The target is a bacterial T9SS type A sorting domain-containing protein: MPTEYKLEQNYPNPFNPSTIISYQLPKAGNVTLKVFDVLGREVATLVDEFRTAGSYEVEFNPASSIKNPASGIYFYQLKAGEFVETKKMLLLK

The starting binder is a nanobody: QVQLVESGGGLVQVGGSLRLSCVVSGSVFGLLLMGWYRQAPGKRREMVADIWIVGNANYAGSVKGRFTISRDNAKKTSYLQMNNVKPEDTGVYYCRLMDEDDYWGQGTQVTVSS

The site spans target strand residues F36, I73, F75, Q77 and V84 to K88, plus loop residues E4, Y5 and V38 to R41. Numbering runs sequentially along each chain, without an antibody scheme. All structures and binding outcomes here are computer predictions, not measurements. Each mutant is compared with the parent sequence, the best design up to that point.

Binder N58, in CDR2, grazes target Q77 and K79. With N58G, does the binder hold the target more firmly? Yes, far more firmly in the prediction, and N58G enters the parent sequence. G58 makes no steady target contact, so contacts do not explain the gain; glycine may allow a more comfortable backbone shape.

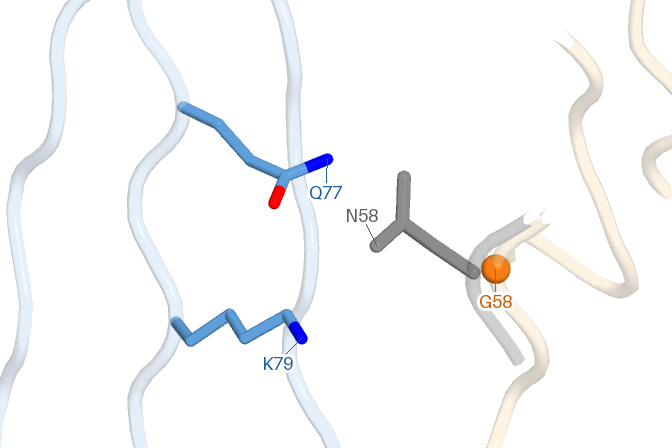
N58G near target Q77 and K79, with the old side chain gray, the new one orange and target residues blue. Only one of the repeated predictions is pictured each time, with dashes for its possible hydrogen bonds; the discussion ignores those that don't recur across predictions.

Binder D101, in CDR3, only brushes target K88. How does D101E affect predicted binding? Negligibly, so the parent sequence stands. The longer acid still only brushes K88, and a salt bridge from binder R44 to target E4, also seen in the starting design, brings no evident advantage.

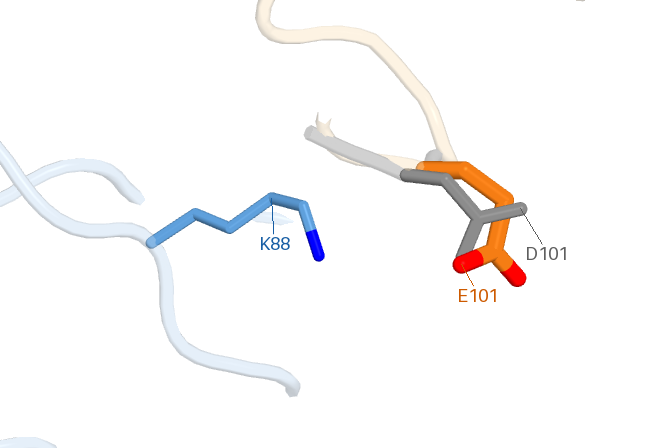
D101E beside target K88.

Binder I53 in CDR2 lightly touches target V38 and L39, and D102 in CDR3 skims target K88. True or false: I53L/D102T outperforms the parent sequence. False, it is predicted to underperform. Both new residues make only light contact. Binder N56 gains a hydrogen bond to the target G40 backbone, but binder L33 leaves target F75, and binder R96 loses its bonds to target E85 and T86. These losses probably outweigh the gain.

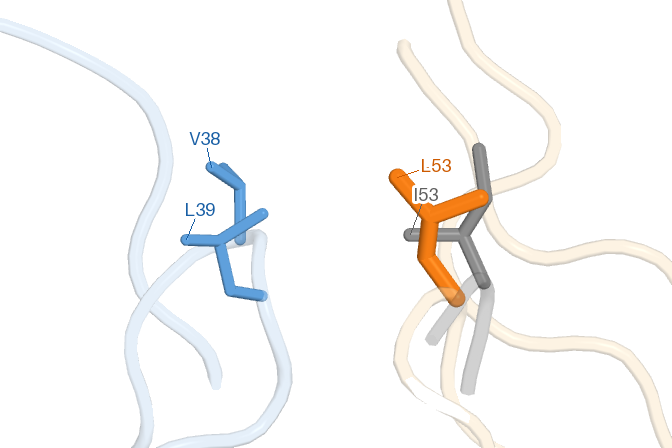
I53L beside target V38 and L39.

In CDR3, binder R96 forms a salt bridge with target E85 and a hydrogen bond to the target T86 backbone, while D101 grazes target K88. Does R96G/D101L tighten the grip? No, the predicted grip is far weaker, and no reliable bound structure emerges. Losing arginine's charge pairing is a plausible cause, though D101L may contribute.

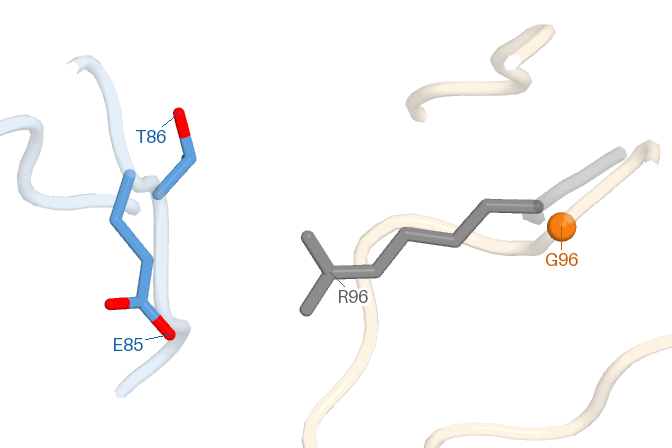
R96G with target E85 and T86.

Binder N56, in CDR2, sits at the fringe of target L39 and G40. What is the impact of N56D? Negligible, most likely, for predicted binding. The aspartate has no lasting target contact, suggesting that the original light touch matters little.

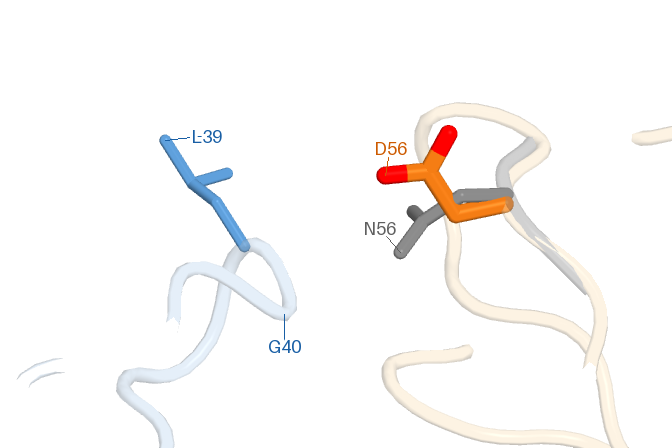
N56D near target L39 and G40.

Binder D99, in CDR3, has only faint contact with target I73 and K88. True or false: D99A beats the parent sequence. False, its computed binding is weaker. Alanine keeps the same faint contacts, so the cause is unclear; aspartate may help shape the loop.

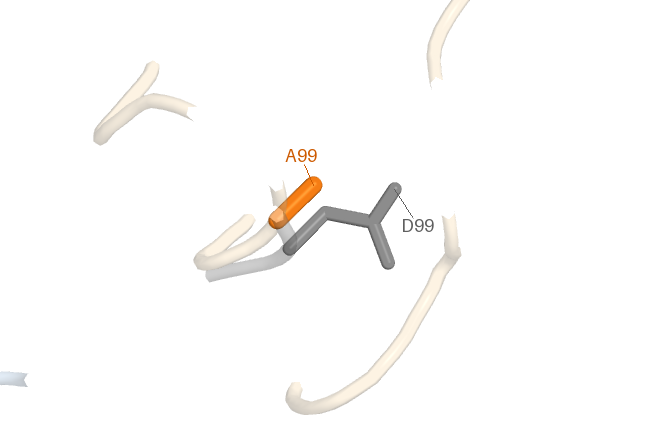
D99A, with no target residue close enough to draw.

Binder L32 in CDR1 rests against target V38 and F75, while E100 in CDR3 leans on target I73 and shares a backbone hydrogen bond with target K88. Does L32K/E100D hold on more firmly? No, far less firmly, the prediction says. K32 still meets V38 and F75, and D100 keeps the hydrogen bond, but it loses I73 and binder L33 loses F75. A charge against a hydrophobic patch is probably costly, although neither substitution is tested alone.

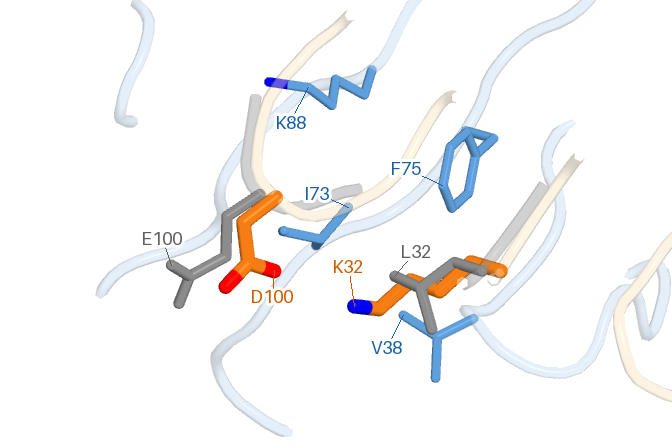
L32K/E100D among target V38, I73, F75 and K88.

What does D99W do to binding, given that binder D99 scarcely reaches target I73 and K88? The predicted effect is strongly negative. The mutant has no dependable docked arrangement, perhaps because the loop cannot accommodate so large a ring.

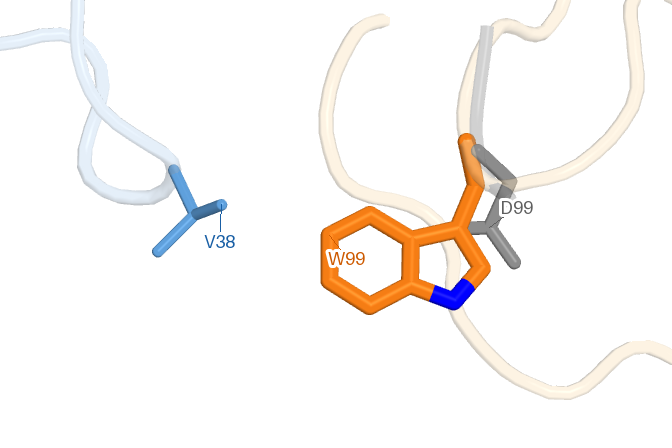
D99W with target V38.

Binder M98, in CDR3, nestles against target F75, T86, K87 and K88. True or false: M98Q improves on the parent sequence. False, the two are predicted to tie. Glutamine trades that packing for a hydrogen bond to the T86 backbone, while binder R96 and E100 lose their hydrogen bonds to the target backbone. The new bond may roughly offset the losses.

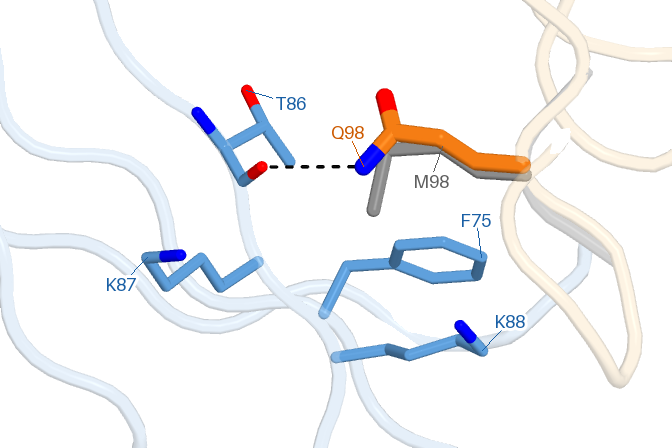
M98Q with target F75, T86, K87 and K88.

D99E lengthens the binder aspartate that grazes target I73 and K88. Is the hold firmer? No, it is modelled as far weaker. The light contacts are unchanged and offer no explanation, but keeping the negative charge is evidently not enough.

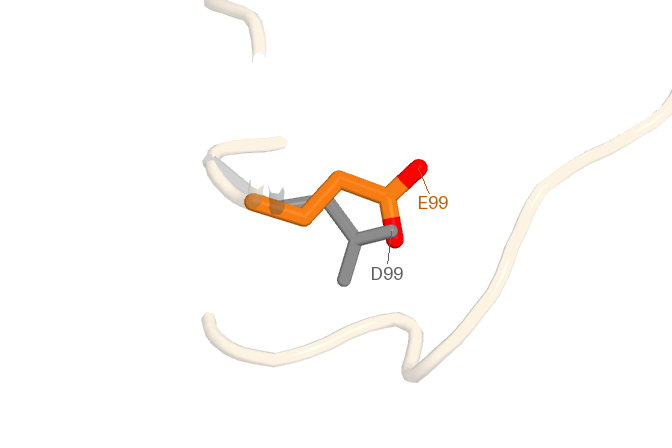
D99E, with no target residue within drawing range.

Binder W52, in CDR2, lies against target F36, G40 and F75. How does W52V affect binding? Very negatively, by prediction, with no credible bound structure. Valine is probably too small to cover the two phenylalanines and the exposed backbone at glycine.

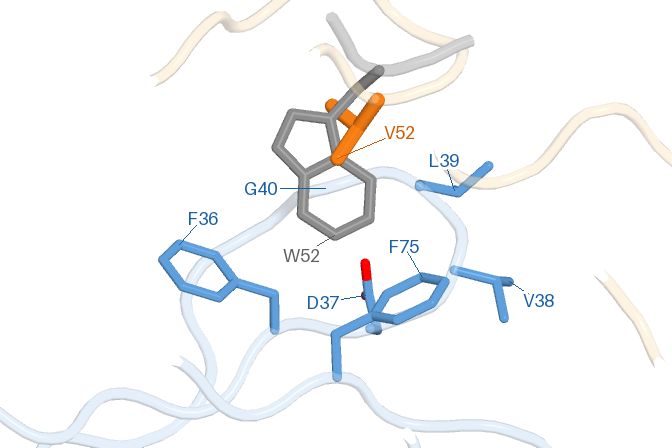
W52V with target F36 to G40 and F75.

Binder L32 covers target V38 and F75, and binder M98 covers target F75 and T86 to K88. True or false: L32N/M98V outdoes the parent sequence. False, it is expected to bind far worse. No trustworthy complex emerges. Polar asparagine and shorter valine may both weaken packing around F75, but their effects cannot be separated.

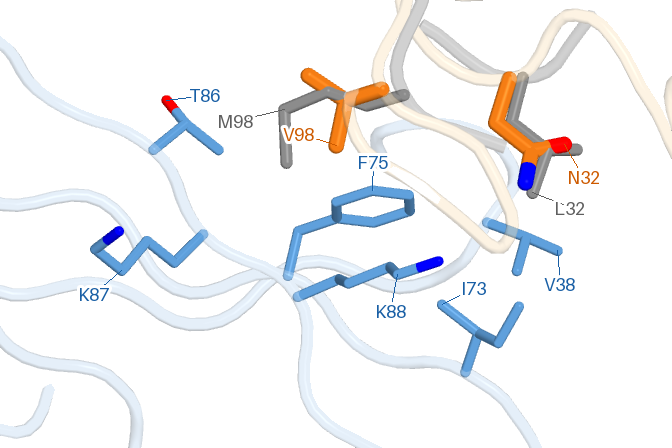
L32N/M98V with target V38, I73, F75 and T86 to K88.

Binder E100 contacts target I73 and makes a backbone hydrogen bond with target K88. Does E100Q bind more firmly? No, about as firmly as before in the model. Glutamine preserves both interactions, which suggests that the charge is dispensable.

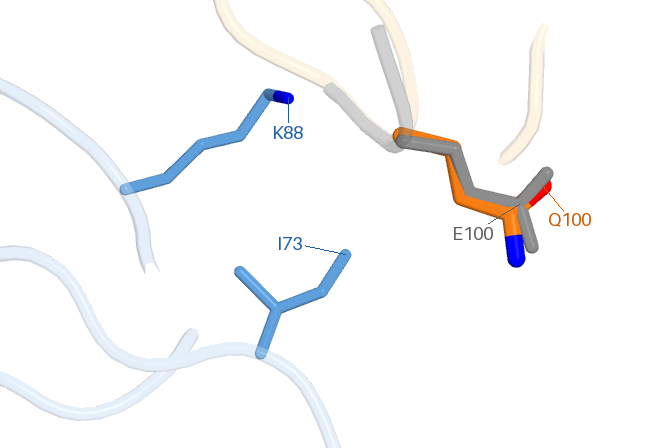
E100Q beside target I73 and K88.

D99N neutralizes the binder residue that brushes target I73 and K88. What is the impact? Negative for predicted binding. Asparagine has similar size and the same marginal contacts, so the loss may arise within the binder's own loop.

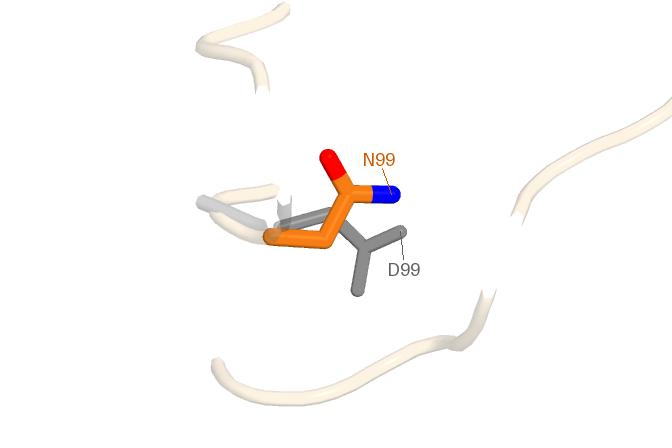
D99N, with no target residue near enough to show.

Binder D102 just reaches target K88. True or false: D102Y outperforms the parent sequence. False, it falls far short in predicted binding. Tyrosine presses against K88 and hydrogen-bonds to its backbone, but binder L33 loses target F75 and binder M98 loses K88. A new contact at the edge seems to come at the center's expense.

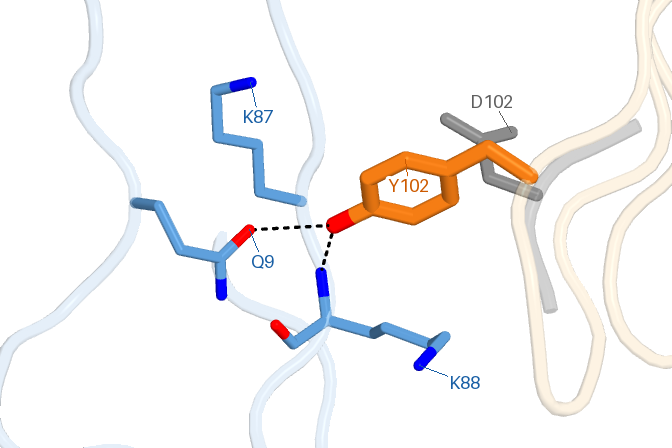
D102Y with target Q9, K87 and K88.

Binder M98 fits against target F75 and T86 to K88. Does M98L give a firmer hold? Yes, the computed hold is firmer, and M98L joins the parent sequence. Leucine keeps all four contacts, while binder L33 shifts from target F75 to T86. Being less flexible than methionine and more hydrophobic than glutamine, it may settle here more readily.

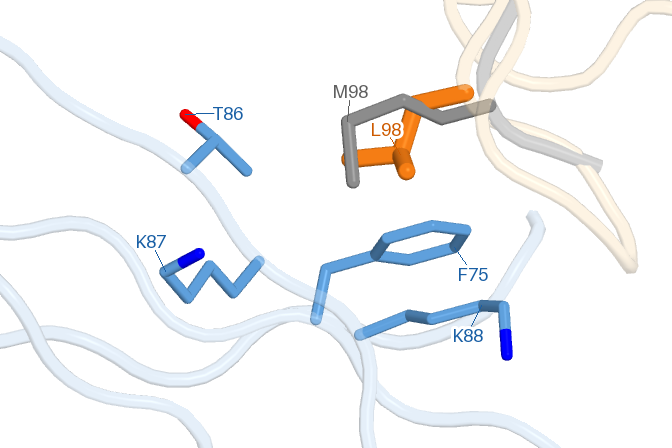
M98L against target F75, T86, K87 and K88.

Binder L33, in CDR1, now rests on target T86, and binder D99 grazes target F75 and K88. How does L33F/D99S affect binding? Positively, according to the prediction, and both substitutions are carried forward. F33 spans F75 and T86, while S99 only brushes target I73 and K88. The ring's wider reach is a plausible reason, but serine may share the credit.

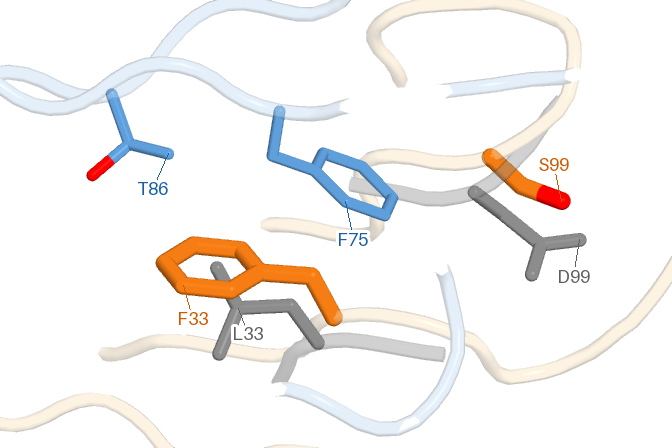
L33F/D99S with target F75 and T86.

Binder W52 sits on target F36, G40 and F75. True or false: W52F surpasses the parent sequence. True, it is predicted to bind better and becomes the new parent sequence. Phenylalanine retains all three contacts, and binder V54 gains packing on G40 and a backbone-to-backbone hydrogen bond with target L39. The smaller ring may let CDR2 approach more closely while supplying coverage that valine cannot.

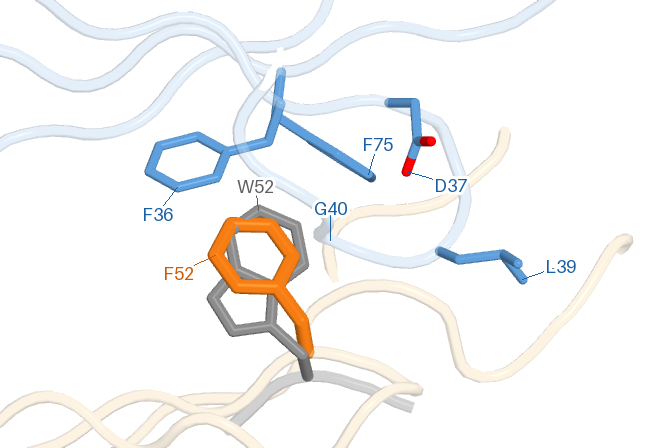
W52F with target F36, D37, L39, G40 and F75.

Binder S99 lightly touches target I73 and K88. Does S99H strengthen the hold? No, the predicted hold weakens, and the parent sequence stays. Histidine touches the same residues just as lightly, while binder F29 loses its packing on I73. The added bulk may disturb the neighboring CDR1.

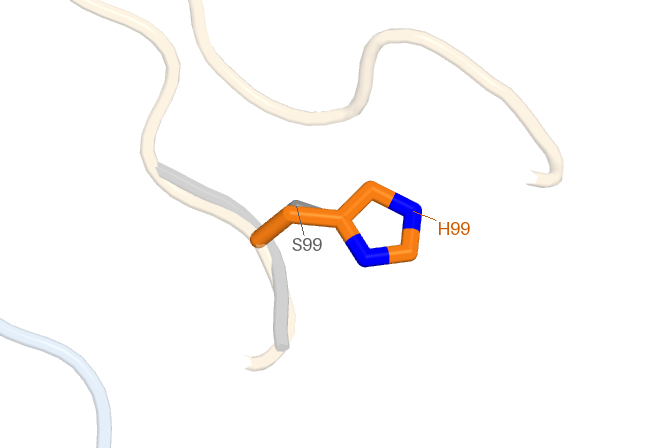
S99H, with no target residue close enough to appear.

The best design overall carries L33F/W52F/N58G/M98L/D99S and is predicted to bind far better than the start, with a confidently modelled interface: QVQLVESGGGLVQVGGSLRLSCVVSGSVFGLLFMGWYRQAPGKRREMVADIFIVGNAGYAGSVKGRFTISRDNAKKTSYLQMNNVKPEDTGVYYCRLLSEDDYWGQGTQVTVSS

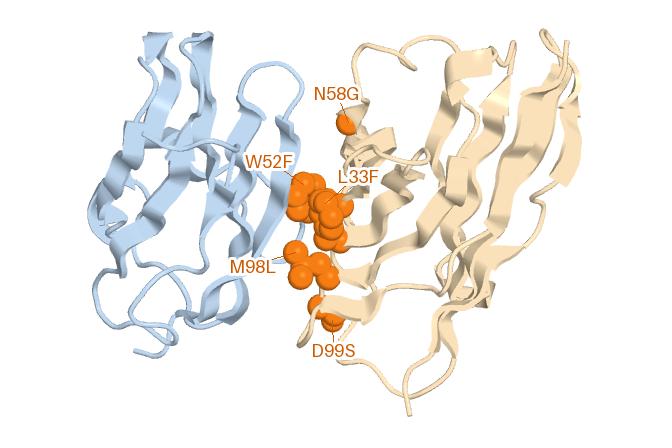
The whole final complex, with the target pale blue, the binder pale orange and side chains that differ from the start as orange spheres.

The predictions favor hydrophobic coverage centered on target F75: leucine at binder positions 32 and 98, and phenylalanine at 52 and, alongside S99, at 33. Around this core, binder F29 meets target I73, M47 meets target V84, and I53 and V54 lie along the target loop at L39. The polar links in the best design join binder R96 to target E85 and T86, R44 to target E4, D50 to target Q77, and V54 and E100, through backbone hydrogen bonds, to target L39 and K88. Binder position 100 accepts glutamine as well as glutamate.

Away from the main contacts, the predictions favor glycine at binder position 58 and aspartate or, with F33, serine at 99, where alanine, asparagine, glutamate, histidine and tryptophan all lose ground. They argue against valine at 52 and tyrosine at 102 and, less certainly because the substitutions come in pairs, against a polar or charged residue at 32 and the removal of R96.